# Side-chain preferences of a nanobody modelled against DGCR6

The starting design is a 121-residue nanobody that lays all three CDRs across a helical surface of protein DGCR6 from Bdelloidea.

Target sequence: MNNQLDATQRREYLSKQLNNLIRDLPPKYQERYQQHGFRNQLISSLLDGTVFSIVQGLQEIQSLAEKNLSNERNRLVKITKEQENDLIRKHREDEQRCADRPQHLNLLQAANKRELEAFLKRTNEEQQRFDMKVILELDQKVLEQQTTLEKAGVPFMYATNKPNDVRLQMFTLEFIQKLSQSLPPSFNL

Starting design: QLQLVESGGGLVQAGGSMRLSCAASGTTPFNAIGWHRQAPGKQRELVARIYARITDYDDSVKGRFTISRDNTKNTVYLQMNSLKVEDTAVYYCAASEGSGLWSARPAFDYWGQGTQVTVSS

Predicted starting complex, target first:
């Protein structure tokens, strides 16, 4: 007796599990999986198991990139806060040295307020530029992942930013991940 | 440390507008942030989600609600227009740890305490 599934048994297993996953979608997305042989093409692309490994690898690469960008963002925030505190301390010290000259103190306080406001504006703009860089890097990763999965033969994977197309791709990726988590040991060759 | 605090709820007449805020300290554009709601006796449901510049909405609120993110304030907003009595619920802000882009229905790991929205006829 052979404990490994043959190709027909792997197809039957995937078909049953995929049908259960599709059933939970809104009806318009269920219909998309029934059109043009999409469901059968998806099952066929999964039969040798390599797509499961590719998707896992893509997720790990993205998680590492997100962690690295998060750490860099946190470092920027920390440095900016330290600079802000240093500026406030300098202003407090300078104002104390002028405490006995009310007219000069008033002018100094106004100048210090403008300097702090300019600092906060500059550091806010720096943070916005960093967050735009993050967004652009994430957009590029989506493009690379779409292209990688297209080359791997996953149906309906292609470079796109159309919301309804991306949403269907996201359901497909969710299904691949869920199927990967529930594969029996006998599935892999 | 990631923390989520909702505000902006209250009473509003049907057809009116309201904006909810989620102070999401410790989050970044690659954390998926979602607004969820729970009406009395109902299960909690995802209303809107944002990840980077990608937004997604439940069909029941599409065209009426808009999710947006102000990264300079670490705040996510839910602008609710053309409110209906059916929108009455406790609204929760939630965040996922990872890339929500790989899943249309990500697990949300962190939750706020919620804010009440009541829509009167």
């Amino acid at each position: 007796m052979n404990n490994q599934l043959d190709a027909t048994q792997r197809r039957e297993y995937l078909s049953k599990q995929l049908n259960n996953l599709i059933r939970d979608l809104p009806p318009k997305y269920q219909e998309r999986y029934q059109q043009h042989g999409f469901r059968n093409q998806l099952i066929s692309s999964l039969l040798d198991g390599t797509v499961f490994s590719i998707v896992q690898g893509l997720q790990e690469i993205q998680s590492l990139a997100e962690k690295n960008l998060s750490n860099e963002r946190n470092r920027l925030v920390k440095i900016t806060k330290e600079q802000e505190n240093d500026l406030i301390r300098k202003h407090r010290e300078d104002e104390q040295r002028c405490a006995d000259r009310p007219q000069h103190l008033n002018l100094l306080q106004a100048a210090n307020k403008r300097e702090l406001e300019a600092f906060l504006k500059r550091t806010n703009e720096e943070q916005q530029r960093f967050d735009m860089k993050v967004i652009l890097e994430l957009d590029q990763k989506v493009l690379e992942q779409q292209t990688t999965l297209e080359k791997a033969g996953v149906p309906f994977m292609y470079a796109t930013n159309k919301p309804n197309d991306v949403r269907l791709q996201m359901f497909t990726l969710e299904f691949i991940q869920k199927l990967s988590q529930s594969l029996p040991p006998s599935f892999n060759l | 440390q990631l923390q989520l605090v909702e505000s902006g709820g209250g009473l509003v007449q049907a057809g009116g507008s309201m904006r909810l805020s989620c102070a999401a300290s410790g989050t970044t554009p690659f954390n998926a942030i979602g607004w969820h709601r729970q009406a009395p006796g109902k299960q909690r449901e995802l209303v809107a989600r944002i990840y980077a510049r990608i937004t997604d909405y439940d069909d029941s609120v599409k065209g009426r609600f808009t999710i947006s993110r102000d990264n300079t304030k670490n705040t996510v907003y839910l602008q609710m227009n053309s409110l209906k009595v059916e929108d009455t619920a406790v609204y929760y802000c939630a965040a996922s740890e990872g890339s929500g882009l790989w899943s249309a229905r990500p697990a949300f790991d962190y939750w706020g305490q919620g804010t009440q929205v009541t829509v009167s006829s």

The binder's CDR1 sits against target L69, R73 and V134, CDR2 reaches target D139 and R167, and CDR3 covers a patch including target L58, V142 and M170. Numbering is sequential along each chain and follows no antibody scheme. All structures here are computed predictions, and all outcomes come from scoring their interfaces, not from measurement. Each step makes one mutation in the parent sequence, the best design so far.

## 1. L101->W

The CDR3 mutation L101->W is expected to enhance affinity greatly and is carried forward. Leucine rests only on target V142, whereas tryptophan also reaches Q146, V166, Q169, M170 and L173 and hydrogen-bonds to Q145. The broad indole, with its polar NH, probably suits this hydrophobic patch edged with glutamines.

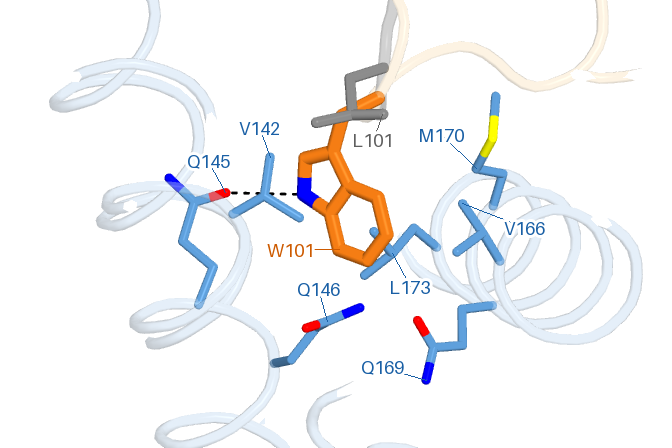
L101->W, with the old side chain in gray, the new in orange, and target residues including V142, Q145 and M170 in blue. These views use one predicted model apiece and draw its polar contacts as dashes; some don't hold up in repeat predictions, and the text doesn't count them.

## 2. A104->P

A104->P, also in CDR3, leaves the score about level and is not adopted. Proline preserves alanine's contacts with target M170 and F171 and adds E174, but binder S99 loses its hydrogen bonding to target E66. Either compact nonpolar residue seems acceptable.

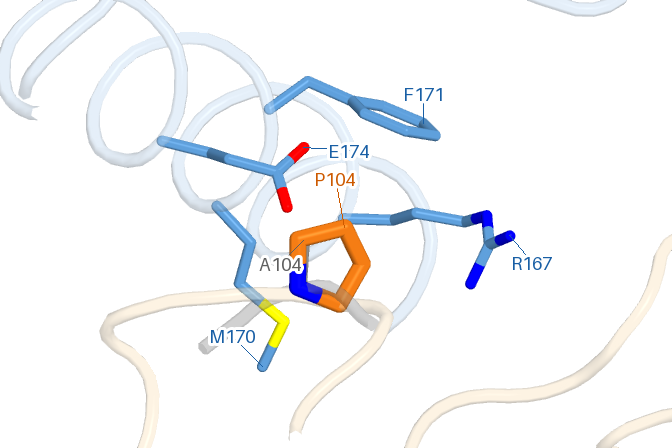
A104->P beside target R167, M170, F171 and E174.

## 3. G98->H

With G98->H, predicted affinity is essentially unchanged, and the parent sequence stands. This CDR3 glycine only grazes target E66, and histidine finds no lasting partner, so the added ring appears to offer the interface nothing.

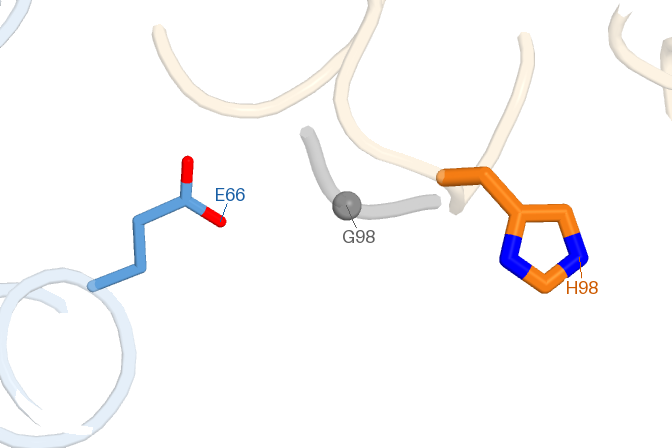
G98->H near target E66.

## 4. P29->D

In CDR1, P29->D is far inferior by the score. Proline lies against target D131, V134 and I135; aspartate gives up that packing and puts a negative charge near D131. Lost nonpolar contact and repulsion probably both contribute.

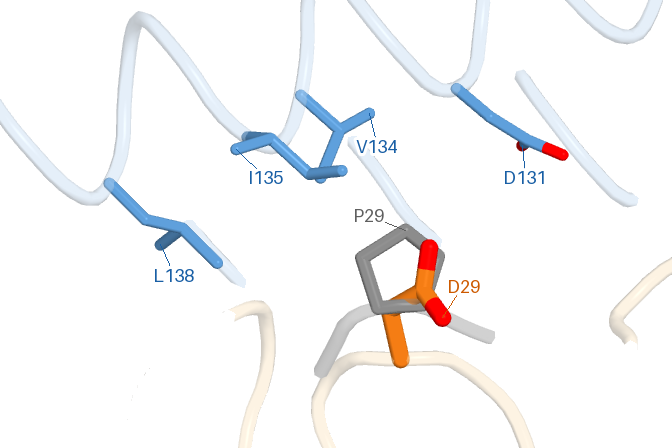
P29->D with target D131, V134, I135 and L138.

## 5. F30->I

The neighboring mutation F30->I is expected to reduce affinity. Isoleucine retains phenylalanine's contacts with target E66, L69, S70 and V134 but misses L138, perhaps because it is shorter. Binder S99 also stops hydrogen-bonding to target E66.

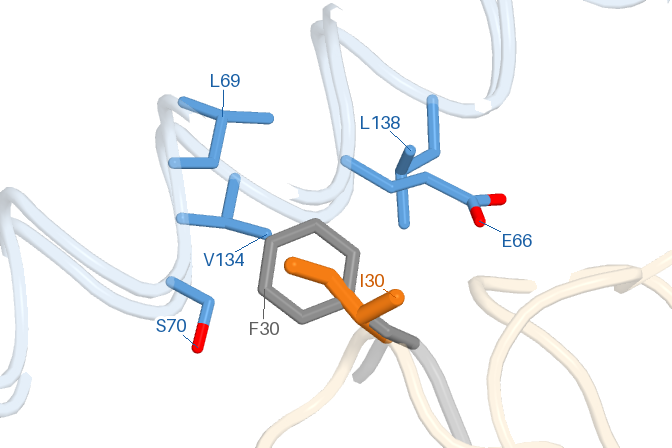
F30->I among target E66, L69, S70, V134 and L138.

## 6. W102->V

A large reduction in affinity is expected from W102->V. This CDR3 tryptophan nestles among target V55, L58, Q59, Q62, Q145 and L173, hydrogen-bonding to Q145 and, through its backbone, to Q177. Valine holds no stable contact and is presumably too small to span the site.

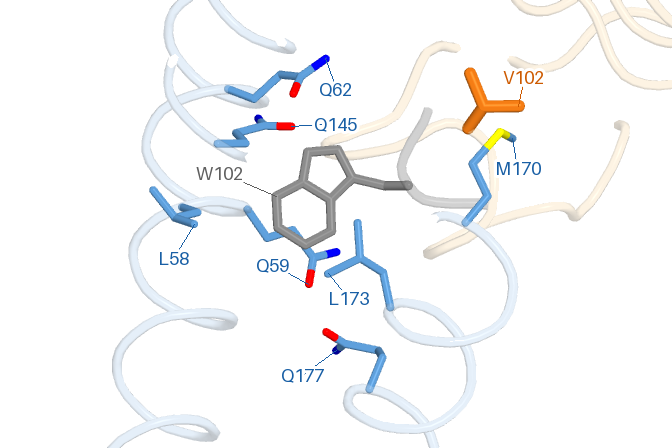
W102->V with target L58, Q59, Q62, Q145, L173 and Q177.

## 7. A104->G

By the score, A104->G is inferior to the parent sequence. Glycine makes backbone hydrogen bonds with target R167, M170 and E174 but surrenders alanine's packing against M170 and F171. The new polar contacts apparently cannot replace a well-placed methyl group.

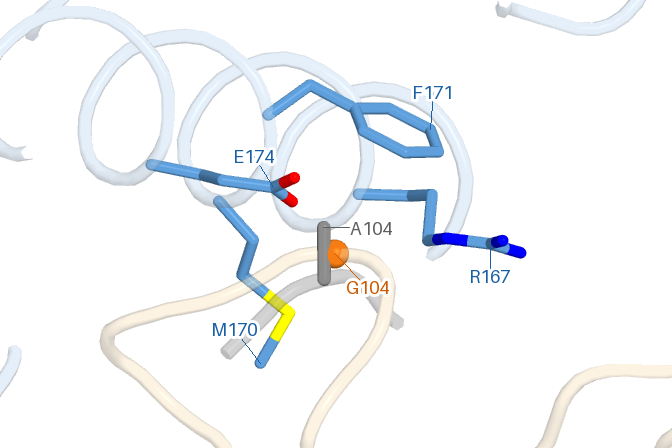
A104->G beside target R167, M170, F171 and E174.

## 8. S103->L

S103->L, in CDR3, is expected to reduce affinity. Both residues merely brush target M170, so their own contacts do not explain the result. The cost may be indirect, since binder W101 loses contact with target Q146 and Q169.

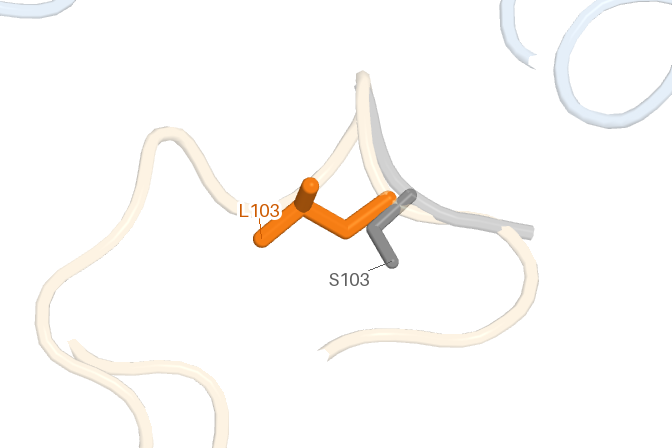
S103->L, with no target residue near enough to be drawn.

## 9. W101->V

The W101->V variant is greatly inferior by the score. Valine touches only target V142, abandoning the wider patch and the hydrogen bond to Q145, while binder W102 loses its bonds to target Q145 and Q177. As with leucine, an aliphatic side chain seems to cover too little surface.

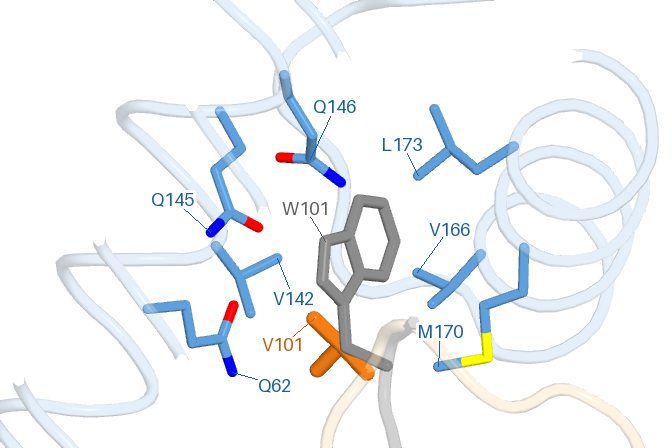
W101->V with target V142, Q145, V166, M170 and L173.

## 10. A104->E

Reduced affinity is predicted for A104->E. Alanine's packing against target M170 and F171 disappears, and the new carboxylate lies close to target E174. An acid is probably ill-suited to a nonpolar spot with an acidic neighbor.

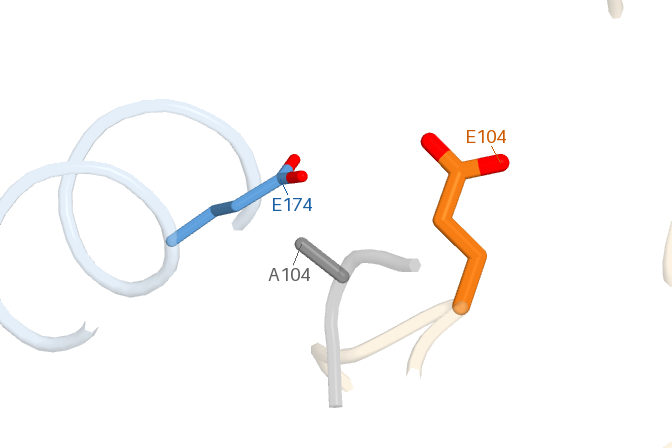
A104->E near target E174, with the old binder superimposed on the new pose.

## 11. T28->D

T28->D, in CDR1, is inferior by the score. Threonine leans on target R73, whereas aspartate contacts and hydrogen-bonds to S70 without forming a salt bridge to the arginine. Binder F30 also loses target L69, suggesting that the new bond comes at the expense of packing.

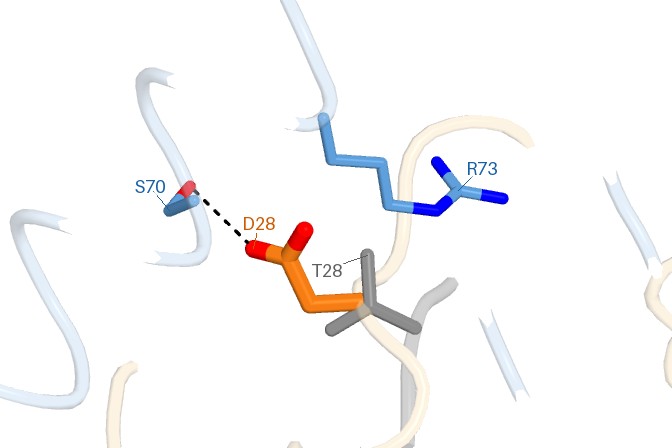
T28->D with target S70 and R73.

## 12. A52->Y

The CDR2 mutation A52->Y scores about the same as the parent sequence and is not kept. Tyrosine extends alanine's contact with target L138 to V142, V166 and M170 and hydrogen-bonds to D139. However, binder Y51 loses its bonds to target Q62 and E66, which may cancel the gain.

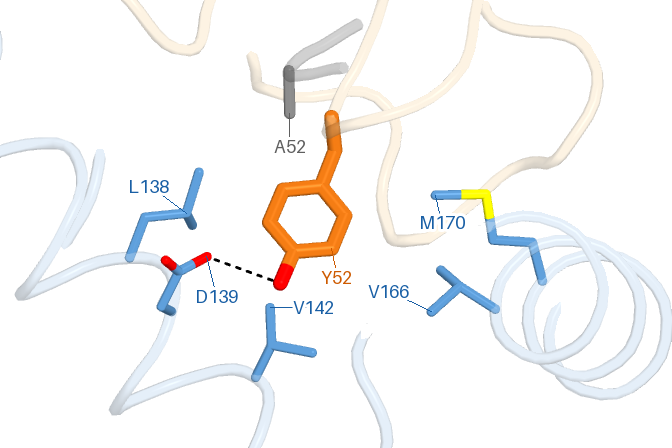
A52->Y with target L138, D139, V142, V166 and M170, the old binder overlaid on the new pose.

## 13. P29->L

P29->L is superior by the score and enters the parent sequence. Leucine meets the same target residues as proline: D131, V134 and I135. Nearby, binder T27 replaces T28 against target R73, and binder F30 leaves target L138. Binder R49 also exchanges its proximity to the like-charged target R167 for contact with M170. The benefit may reflect a better nonpolar fit or these wider adjustments.

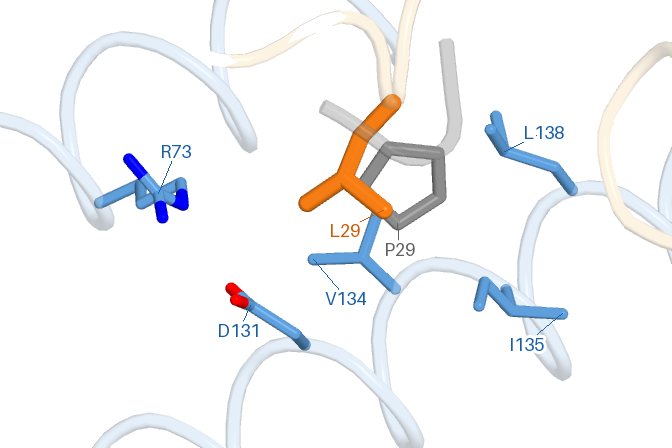
P29->L among target R73, D131, V134, I135 and L138.

## 14. L29->G

L29->G is expected to reduce affinity sharply. Leucine's packing against target D131, V134 and I135 gives way to glancing contact with V134, I135 and L138. Because glycine is uncharged, the result suggests that losing nonpolar bulk here is costly even without repulsion.

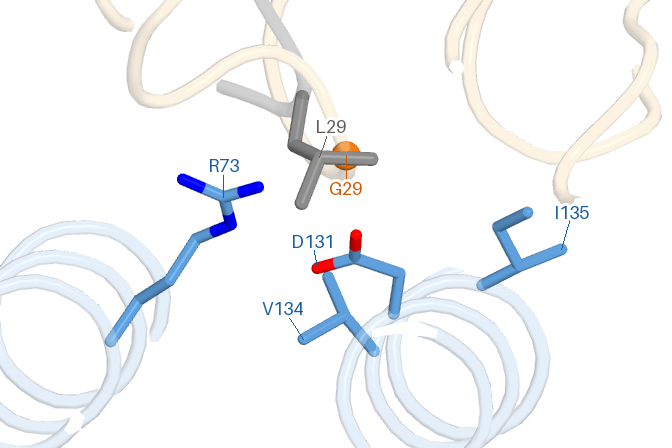
L29->G with target R73, D131, V134 and I135.

## 15. W102->F

W102->F gives a design inferior by the score. Phenylalanine contacts target L58, Q59, Q62 and Q145 and keeps the backbone bond to Q177, but loses V55, L173 and the hydrogen bond to Q62. The smaller ring, lacking an NH, seems only a partial substitute for indole.

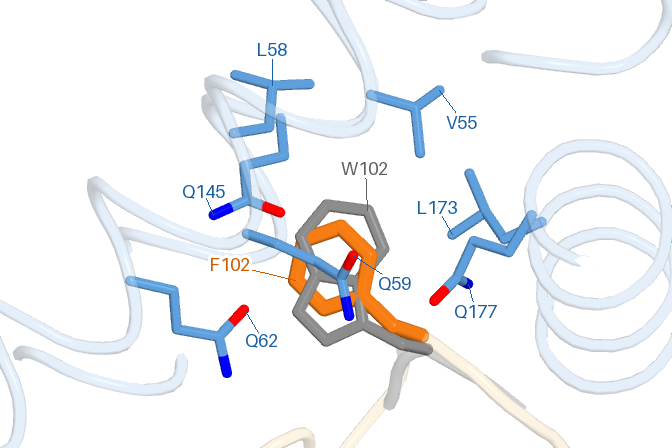
W102->F among target V55, L58, Q62, Q145 and L173.

## 16. D56->S

In CDR2, D56->S is expected to enhance affinity and is retained. Serine stays against target R167 without aspartate's salt bridge, and binder Y57 gains contact with target P163. The contacts do not fully explain the improvement, though the salt bridge may not have repaid the cost of desolvating its charges.

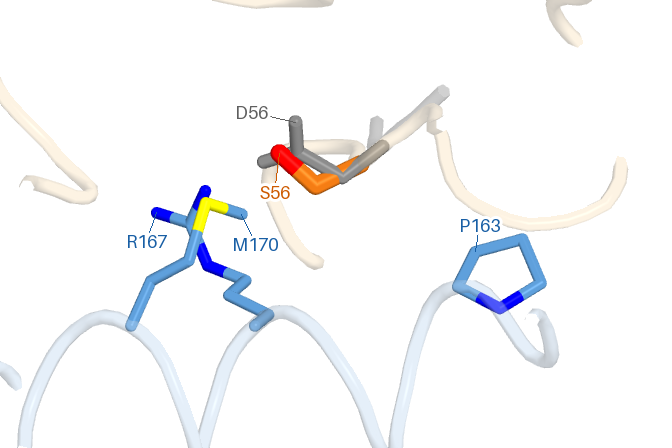
D56->S beside target P163, R167 and M170.

## 17. S99->M

No appreciable change in affinity is expected from S99->M, so serine stays in CDR3. A faint contact with target E66 is exchanged for a faint one with Q177, which probably leaves methionine little surface to bury.

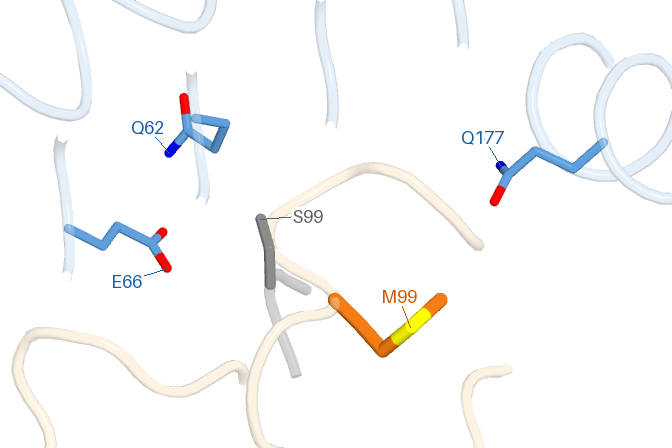
S99->M near target Q62, E66 and Q177.

## 18. F30->I

Made in the current parent sequence, F30->I is about neutral by the score and is not adopted. Isoleucine keeps target E66 but loses L69, S70 and V134, so its contacts do not explain the tolerance. One possible reason for the difference from step 5 is that phenylalanine now has no contact with target L138 to lose.

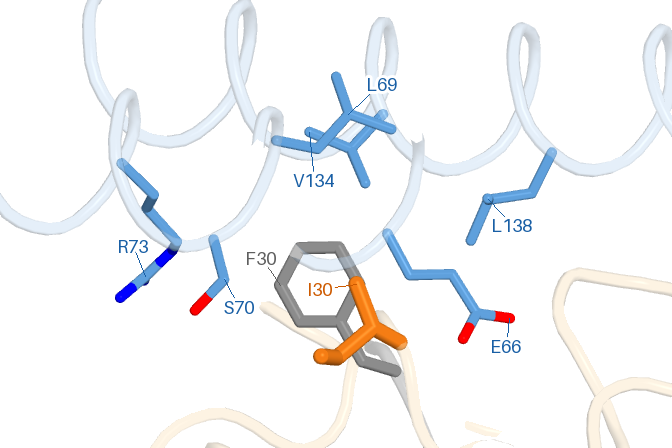
F30->I with target E66, L69, S70, V134 and L138.

## The resulting design

The best design combines L101->W, P29->L and D56->S. It is far superior to the start by the score, and its interface is predicted with confidence.

Final sequence: QLQLVESGGGLVQAGGSMRLSCAASGTTLFNAIGWHRQAPGKQRELVARIYARITSYDDSVKGRFTISRDNTKNTVYLQMNSLKVEDTAVYYCAASEGSGWWSARPAFDYWGQGTQVTVSS

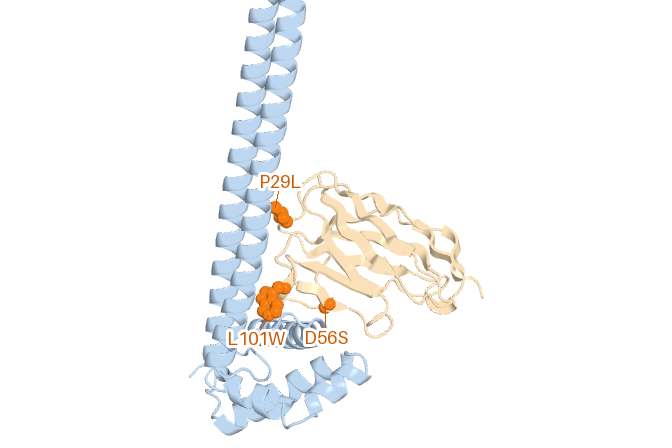
The final complex, with the target in pale blue, the binder in pale orange and the side chains that differ from the start as orange spheres.

## What this target wants from a binder

The predictions favor tryptophan at binder positions 101 and 102, where large rings combine packing with hydrogen bonds to target glutamines. In CDR1 they favor a nonpolar residue at 29, with leucine the best tested, against target V134 and I135. Phenylalanine at binder position 30 matches or exceeds isoleucine, depending on the surrounding sequence.

Binder position 104 suits a compact nonpolar residue, alanine or proline, against target M170 and F171. Serine is preferred to aspartate at binder position 56 and to leucine at 103, while the larger residues tried at 52, 98 and 99 bring no predicted benefit.

The predictions disfavor shrinking either tryptophan, placing glycine at 29 or 104, and introducing acids at 28, 29 or 104, the latter two of which face target D131 and E174.